An antibody against this site on the DUF2188 domain-containing protein from Pleomorphomonadaceae faces mixed chemistry: strands bearing hydrophobic side chains lie beside an acidic loop, a proline-rich stretch and scattered positive charges. All structures and binding effects described here are computed, and none has been measured.

Target sequence: MARHRYYVVAIDEQWAVKGDDDACIRCATEDEAVCTAKKVARQHHRSGDVSEVIVPDPHGYPRTAWSCG

Starting antibody Fv: VH: QVQLVQSGAEVKKPGASVKVSCRASGYTNGNDNISWVRQAPGQGLEWMGWIIQIYGLTDYSQKLQGRVTMTTDTSTNTVYMELRTLQSDDTAVYYCARGLLKYSGGRWVPAKLVWGQGTTVTVSS VL: DVVMTQSPLSLPVTLGQPASISCRSSQSLLDSNGNNFLNWFQQGPGQSPRRLIYKASNRASGVPDRFSGSGSGTDFTLKISRVEAEDVGVYYCMQSLESPRTFGGGTKVEIK

Backbone model:
Amino acid sequence: MARHRYYVVAIDEQWAVKGDDDACIRCATEDEAVCTAKKVARQHHRSGDVSEVIVPDPHGYPRTAWSCG
Amino acid sequence: QVQLVQSGAEVKKPGASVKVSCRASGYTNGNDNISWVRQAPGQGLEWMGWIIQIYGLTDYSQKLQGRVTMTTDTSTNTVYMELRTLQSDDTAVYYCARGLLKYSGGRWVPAKLVWGQGTTVTVSS
Amino acid sequence: DVVMTQSPLSLPVTLGQPASISCRSSQSLLDSNGNNFLNWFQQGPGQSPRRLIYKASNRASGVPDRFSGSGSGTDFTLKISRVEAEDVGVYYCMQSLESPRTFGGGTKVEIK
Repeated sequence: MARHRYYVVAIDEQWAVKGDDDACIRCATEDEAVCTAKKVARQHHRSGDVSEVIVPDPHGYPRTAWSCG
Repeated sequence: QVQLVQSGAEVKKPGASVKVSCRASGYTNGNDNISWVRQAPGQGLEWMGWIIQIYGLTDYSQKLQGRVTMTTDTSTNTVYMELRTLQSDDTAVYYCARGLLKYSGGRWVPAKLVWGQGTTVTVSS
Repeated sequence: DVVMTQSPLSLPVTLGQPASISCRSSQSLLDSNGNNFLNWFQQGPGQSPRRLIYKASNRASGVPDRFSGSGSGTDFTLKISRVEAEDVGVYYCMQSLESPRTFGGGTKVEIK
């Protein structure tokens, strides 16, 4: 069982989805980044693994916005 | 207002390591992006990498990959940059910069970029 | 790495007159959403850098409106409509589309 995380982050006045290894998908807003992260996580999810989207809560702490597995 | 205070100047021999601290005073968020940038004497700026405090997620310049490590201490609101196997061309002023975020209207938005005062690291034999 | 080339390297200016700095990238900084990932920074003598412009044309918070950025793709310009004494220092462009982020070589602005 492997765990795959997709992080919603702000970099250089832009939002992005950052995966475990390499991909950085730029988005105009936090809401767009969350939506994109869920889409990518669903598309790449593998049975027997855990996939999750991590976003900051209103206090800046990590929370899981979506998960499968 | 947020201010970033960096640790003091360092003098090192080739082959040594240096660890520079960058402490934020004032209100900050763990999801802020903290970048490190250095400037050799009389030269331009060079990006080293960034870290996001709450995730420990990093991205390093490939030139420095294997020699640089960025870490955080949430209890003191401090970010560290360690550069190992120092050479004379690592002599520079090292800056931290923090991309502040604010929570507004039910979402996070970028607000401001704040810089530390810089830390001079001199590598000489 | 994306190479950023600035011109001029040195720019002596007269107080109250306009100034213009050019930056060219070795590849397009335009993403699929139409954003140009080009930033401008100013570093006064003995000071830390500060960001003036992001995404080619957006002024950062607290930056006077005499500063403006323009351009797209590979060619970008920073303009100062009326230079003030506090505008002296070195100006850097930086691309933030690709890792590593890369800076131009700088343009030193001096009052003549």

Residues are numbered sequentially along each chain, not by an antibody scheme. At the outset, the heavy chain covers target Tyr7, Val9, Ile11 and the stretch from Pro56 to Pro62, while the light chain meets target Asp12, Glu13, Gln14 and Arg26. Each mutant is made from, and compared with, the template, meaning the best design so far.

The first mutant carries heavy-chain Asn33→Gln in CDR-H1, where asparagine only grazes target Ala10 and Ile11. It ranks better and becomes the template. Glutamine rests against target Ile11 and hydrogen-bonds to both the backbone and side chain of Asp12. Its extra methylene probably brings the amide within reach of the acidic loop.

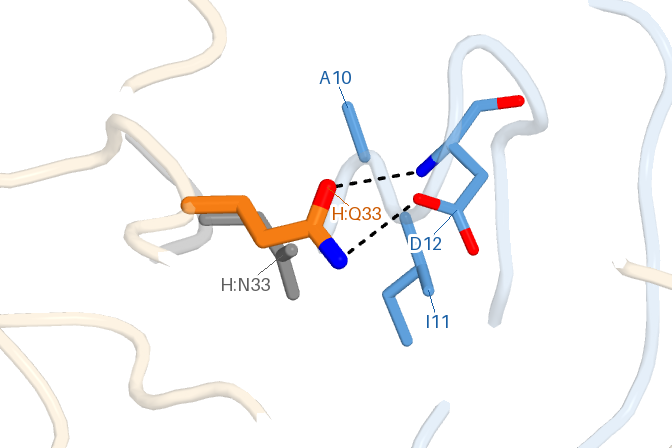
Heavy-chain Asn33→Gln, with the old side chain in gray, the new one in orange, and target Ala10, Ile11 and Asp12 in blue. In every panel, a dashed line is a polar contact in that particular model; the discussion ignores those that don't recur across predictions.

Next come heavy-chain Tyr55→Asn and Arg107→Lys. The CDR-H2 tyrosine lies against target Tyr7, Val9 and Ile54 and hydrogen-bonds to the Val8 backbone, while the CDR-H3 arginine forms a salt bridge with target Asp31. The mutant is predicted to bind far worse. Asparagine retains only target Tyr7, and lysine merely brushes Glu30. Lost aromatic packing and the lost salt bridge may both contribute.

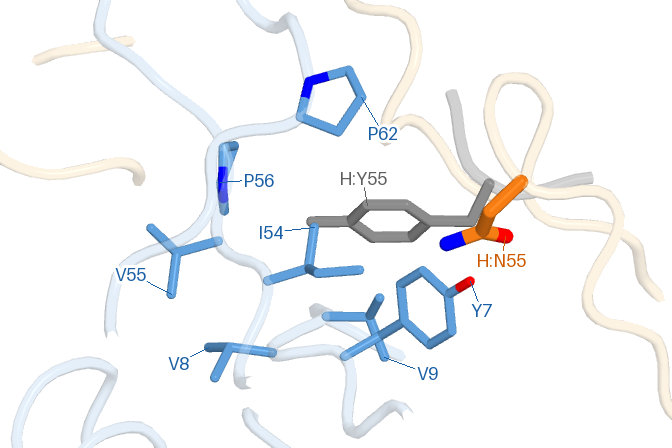
Heavy-chain Tyr55→Asn among target residues including Tyr7, Val8, Val9 and Ile54.

Heavy-chain Gln33→Asp replaces the hydrogen-bonding partner of target Asp12, and heavy-chain Ile54→Ala shortens a CDR-H2 residue touching target Pro56 and Pro62. This pair ranks far worse. Aspartate still meets target Ile11 but trades the hydrogen bonds for a negative charge near Asp12, and alanine scarcely reaches Pro62. Repulsion is a likely cause, perhaps compounded by reduced packing.

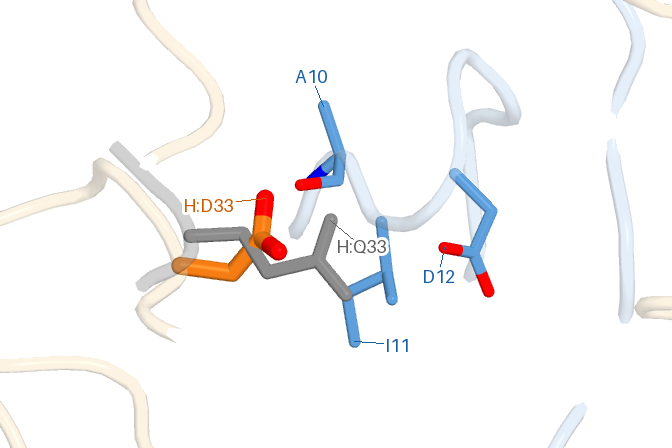
Heavy-chain Gln33→Asp beside target Ala10, Ile11 and Asp12.

Heavy-chain Tyr103→Arg alters a CDR-H3 contact with target Pro58, alongside light-chain Asn35→Arg, at a CDR-L1 position skimming target Gln14. The ranking hardly moves, so the template stays. The heavy-chain arginine still leans on target Pro58, and the light-chain one makes only glancing contacts. A long side chain may be able to stand in for the ring.

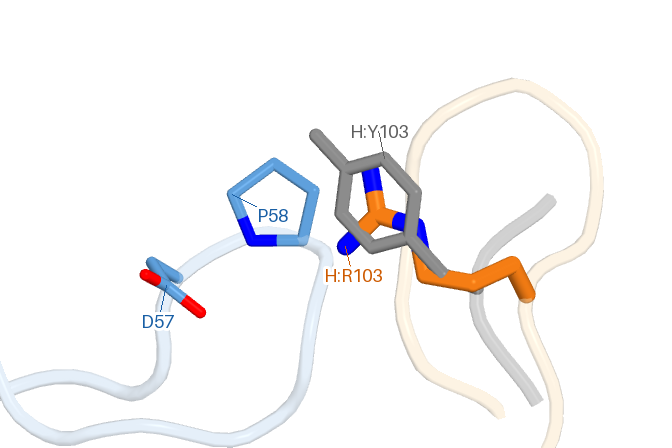
Heavy-chain Tyr103→Arg with target Asp57 and Pro58.

In CDR-H1, heavy-chain Tyr27→Met replaces a ring in faint contact with target His59. Predicted binding is about the same. Methionine finds no lasting partner on the target, suggesting that the original contact contributes little.

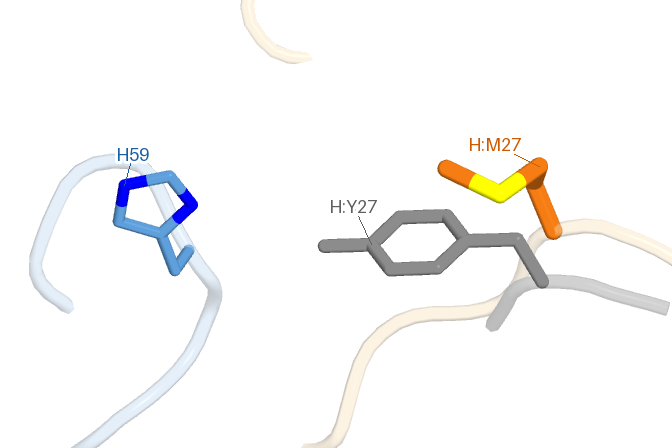
Heavy-chain Tyr27→Met near target His59.

Another mutant joins heavy-chain Pro110→Met in CDR-H3 with light-chain Asp31→Glu in CDR-L1. The proline sits against target Glu13, and the aspartate just reaches target Arg26. It ranks level with the template and is not kept. Methionine spreads over target Ala10, Glu13, Gln14 and Trp15, and glutamate forms a salt bridge with Arg26. However, light-chain Lys55 loses its hydrogen bond to the target Glu13 backbone, which may offset these gains.

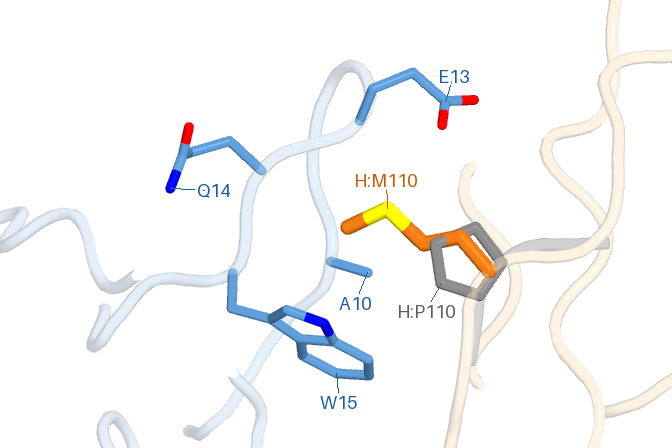
Heavy-chain Pro110→Met with target Ala10, Glu13, Gln14 and Trp15.

Heavy-chain Leu57→Ile changes a CDR-H2 residue touching target Tyr7 and Lys18, while light-chain Tyr54→Arg changes a framework residue resting on target Glu13. There is no clear shift in rank. Isoleucine keeps the same partners, and arginine makes a salt bridge with target Glu13. That gain is possibly cancelled as heavy-chain Tyr55 and light-chain Lys55 lose hydrogen bonds to the target backbone.

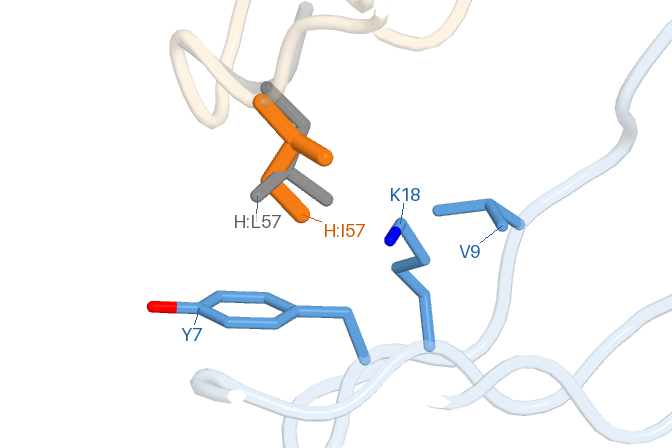
Heavy-chain Leu57→Ile beside target Tyr7, Val9 and Lys18.

Heavy-chain Ile52→Tyr in CDR-H2 is paired with light-chain Lys55→Tyr in CDR-L2. The isoleucine contacts target Val9, and the lysine hydrogen-bonds to target Gln14 and the Glu13 backbone. Predicted binding is far worse. The heavy-chain tyrosine covers target Val9 and Ala10 and bonds to the Ala10 backbone, but the light-chain tyrosine only lies against Gln14. Heavy-chain Gln33 also loses its bond to the target Asp12 side chain, so the rings may disturb the polar network around the acidic loop.

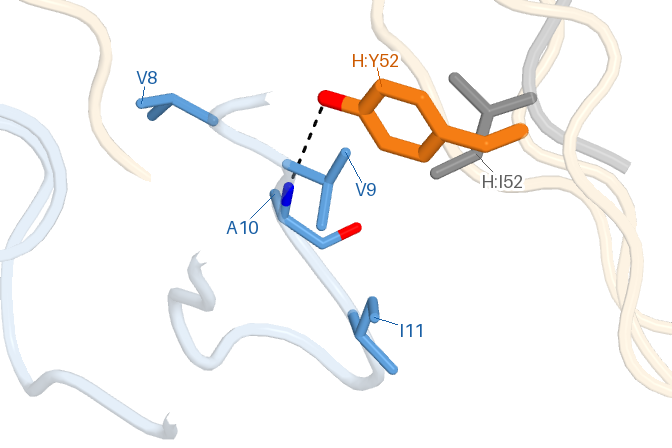
Heavy-chain Ile52→Tyr along target Val8, Val9, Ala10 and Ile11.

Heavy-chain Asn31→His, at a CDR-H1 contact with target Pro56, comes with light-chain Ser96→Asp, at a CDR-L3 contact with target Asp12. The mutant ranks worse. Histidine preserves the proline contact. Aspartate bonds through its backbone to target Arg26 but brings its carboxylate close to Asp12, a plausible source of the penalty.

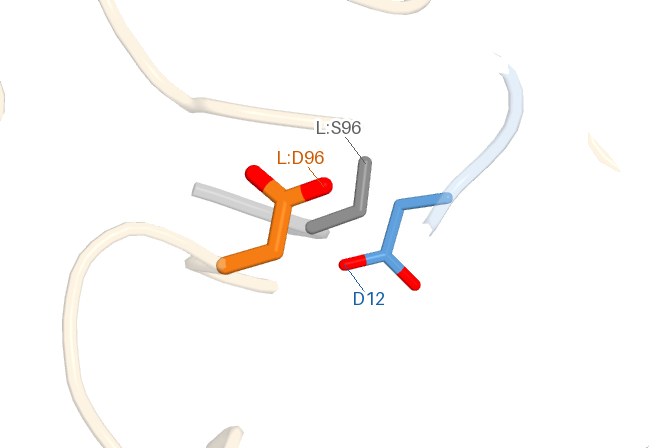
Light-chain Ser96→Asp next to target Asp12.

Heavy-chain Gly30→Leu and Gly99→His add side chains to CDR-H1 and CDR-H3. The former glycine grazes target Gly60, and the latter has no persistent target contact. This mutant is predicted to bind better and becomes the template. Leucine settles against target Tyr61, and histidine touches and hydrogen-bonds to Glu13. Heavy-chain Ile54 also gains target Tyr61, and heavy-chain Tyr55 bonds to the backbone of target Ile54. Filling unused space probably helps, though neither substitution can be credited alone.

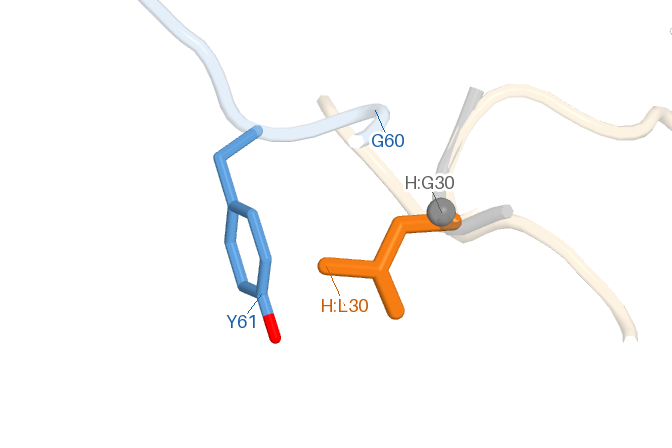
Heavy-chain Gly30→Leu with target Gly60 and Tyr61.

On this template, heavy-chain Asn29→Ser accompanies heavy-chain Ile54→Ala. The CDR-H1 asparagine brushes target His59, and the isoleucine contacts target Pro56, Tyr61 and Pro62. The result ranks about the same and is not carried forward. Both new residues touch the target only lightly. Tolerance of alanine here suggests that heavy-chain Gln33→Asp drove the earlier drop, although the templates differ.

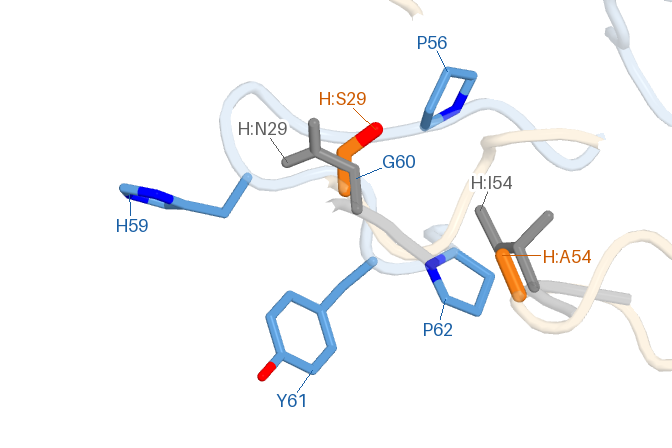
Heavy-chain Ile54→Ala and Asn29→Ser with target Pro56, His59, Gly60, Tyr61 and Pro62.

Heavy-chain Ile52→Asp revisits the contact with target Val9, together with light-chain Leu97→Val in CDR-L3, whose backbone hydrogen-bonds to target Arg26. The combination ranks far worse. Valine keeps that bond, but aspartate hardly meets target Val9, and heavy-chain Gln33 again loses the Asp12 side chain. A carboxylate is probably costly against this hydrophobic strand, where it would have to shed water.

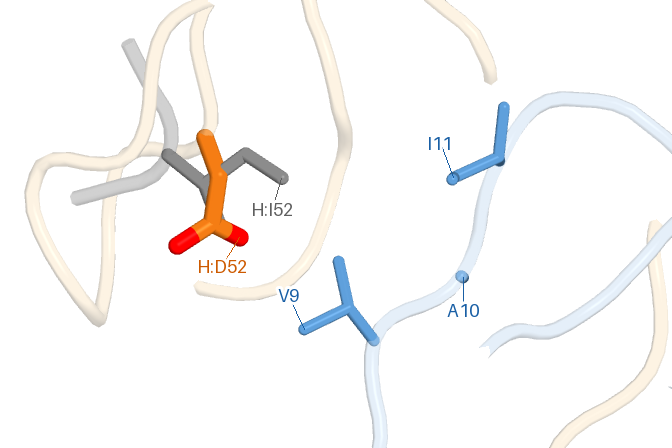
Heavy-chain Ile52→Asp beside target Val9, Ala10 and Ile11.

Light-chain Ser96→Thr adds a methyl group to a residue lying against target Asp12. Predicted binding is essentially unchanged. Threonine makes the same contact, so the extra bulk seems to fit without adding anything useful.

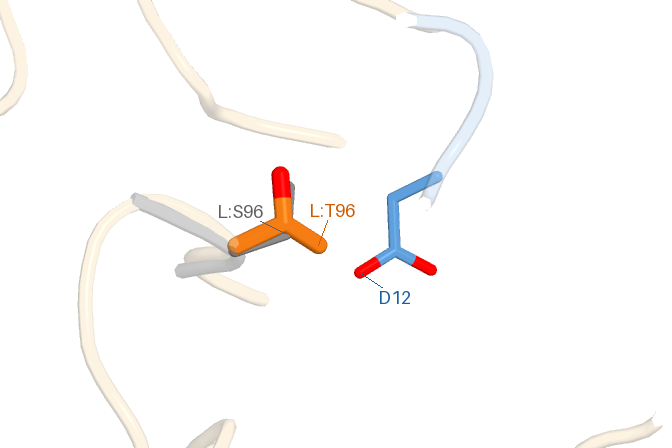
Light-chain Ser96→Thr next to target Asp12.

Heavy-chain Tyr103→Glu and light-chain Leu97→Glu replace, respectively, the ring on target Pro58 and the residue whose backbone bonds to target Arg26. The mutant is predicted to bind worse. The light-chain glutamate keeps that bond and adds a salt bridge to Arg26, but the heavy-chain glutamate has no stable contact. Heavy-chain Trp108 also loses its packing against target Glu30 and its bond to the Asp57 backbone. A loosened CDR-H3 may outweigh the new charge pair.

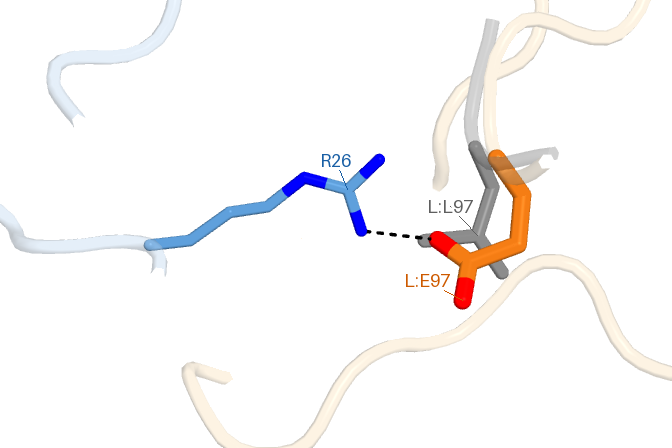
Light-chain Leu97→Glu with target Arg26.

Heavy-chain Leu101→His changes a CDR-H3 contact with target Ala10, and light-chain Ser96→Phe changes the neighbour of target Asp12. The mutant ranks on a par with the template, which is retained. Both new residues keep the old partners, suggesting that these positions can accommodate rings.

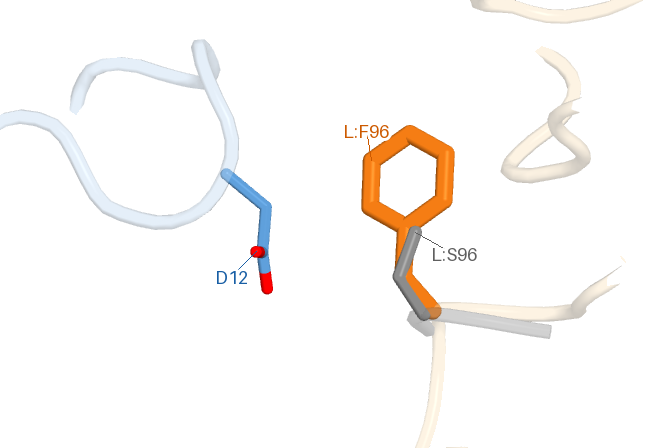
Light-chain Ser96→Phe next to target Asp12.

The best design overall carries heavy-chain Gly30→Leu, Asn33→Gln and Gly99→His, with the light chain unchanged. It ranks better than the starting antibody, and its interface is predicted with moderate confidence.

Final sequence: VH: QVQLVQSGAEVKKPGASVKVSCRASGYTNLNDQISWVRQAPGQGLEWMGWIIQIYGLTDYSQKLQGRVTMTTDTSTNTVYMELRTLQSDDTAVYYCARHLLKYSGGRWVPAKLVWGQGTTVTVSS VL: DVVMTQSPLSLPVTLGQPASISCRSSQSLLDSNGNNFLNWFQQGPGQSPRRLIYKASNRASGVPDRFSGSGSGTDFTLKISRVEAEDVGVYYCMQSLESPRTFGGGTKVEIK

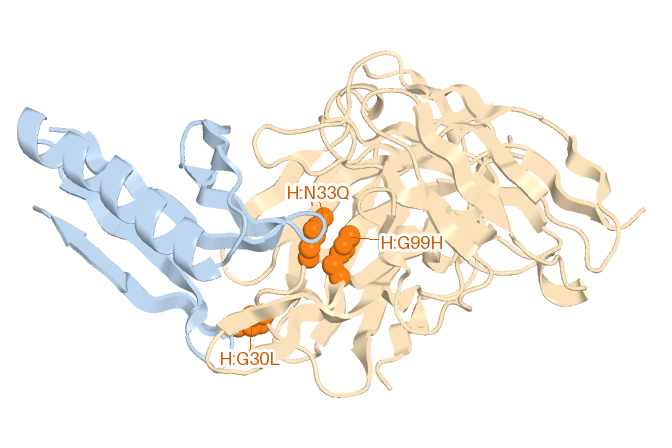
The whole final complex, with the target in pale blue, the antibody in pale orange and the side chains that differ from the start as orange spheres.

For this target, the predictions favor hydrogen-bond donors that reach the acidic loop. The clearest case is heavy-chain Gln33 at target Asp12. Heavy-chain His99 at target Glu13 is favored jointly with hydrophobic heavy-chain Leu30 at target Tyr61. Light-chain Arg51, Lys55 and Arg101 supply positive partners around the same loop.

Elsewhere, the models favor keeping heavy-chain Ile52 aliphatic and Tyr55 aromatic over target Val9, and heavy-chain Arg107 paired with target Asp31, though this evidence comes from double mutants. Heavy-chain Trp108 spans target Trp15 and the proline-rich stretch but is never varied. Heavy-chain positions 27, 54, 57, 101 and 110 tolerate the replacements in mutants that rank unchanged, as does light-chain position 96 with uncharged residues.

The predictions argue against acidic side chains beside target Asp12, Val9 or Pro58, and against giving up hydrogen bonds to the acidic loop for bulk. An added salt bridge does not ensure better predicted binding, particularly when existing contacts are lost along the way.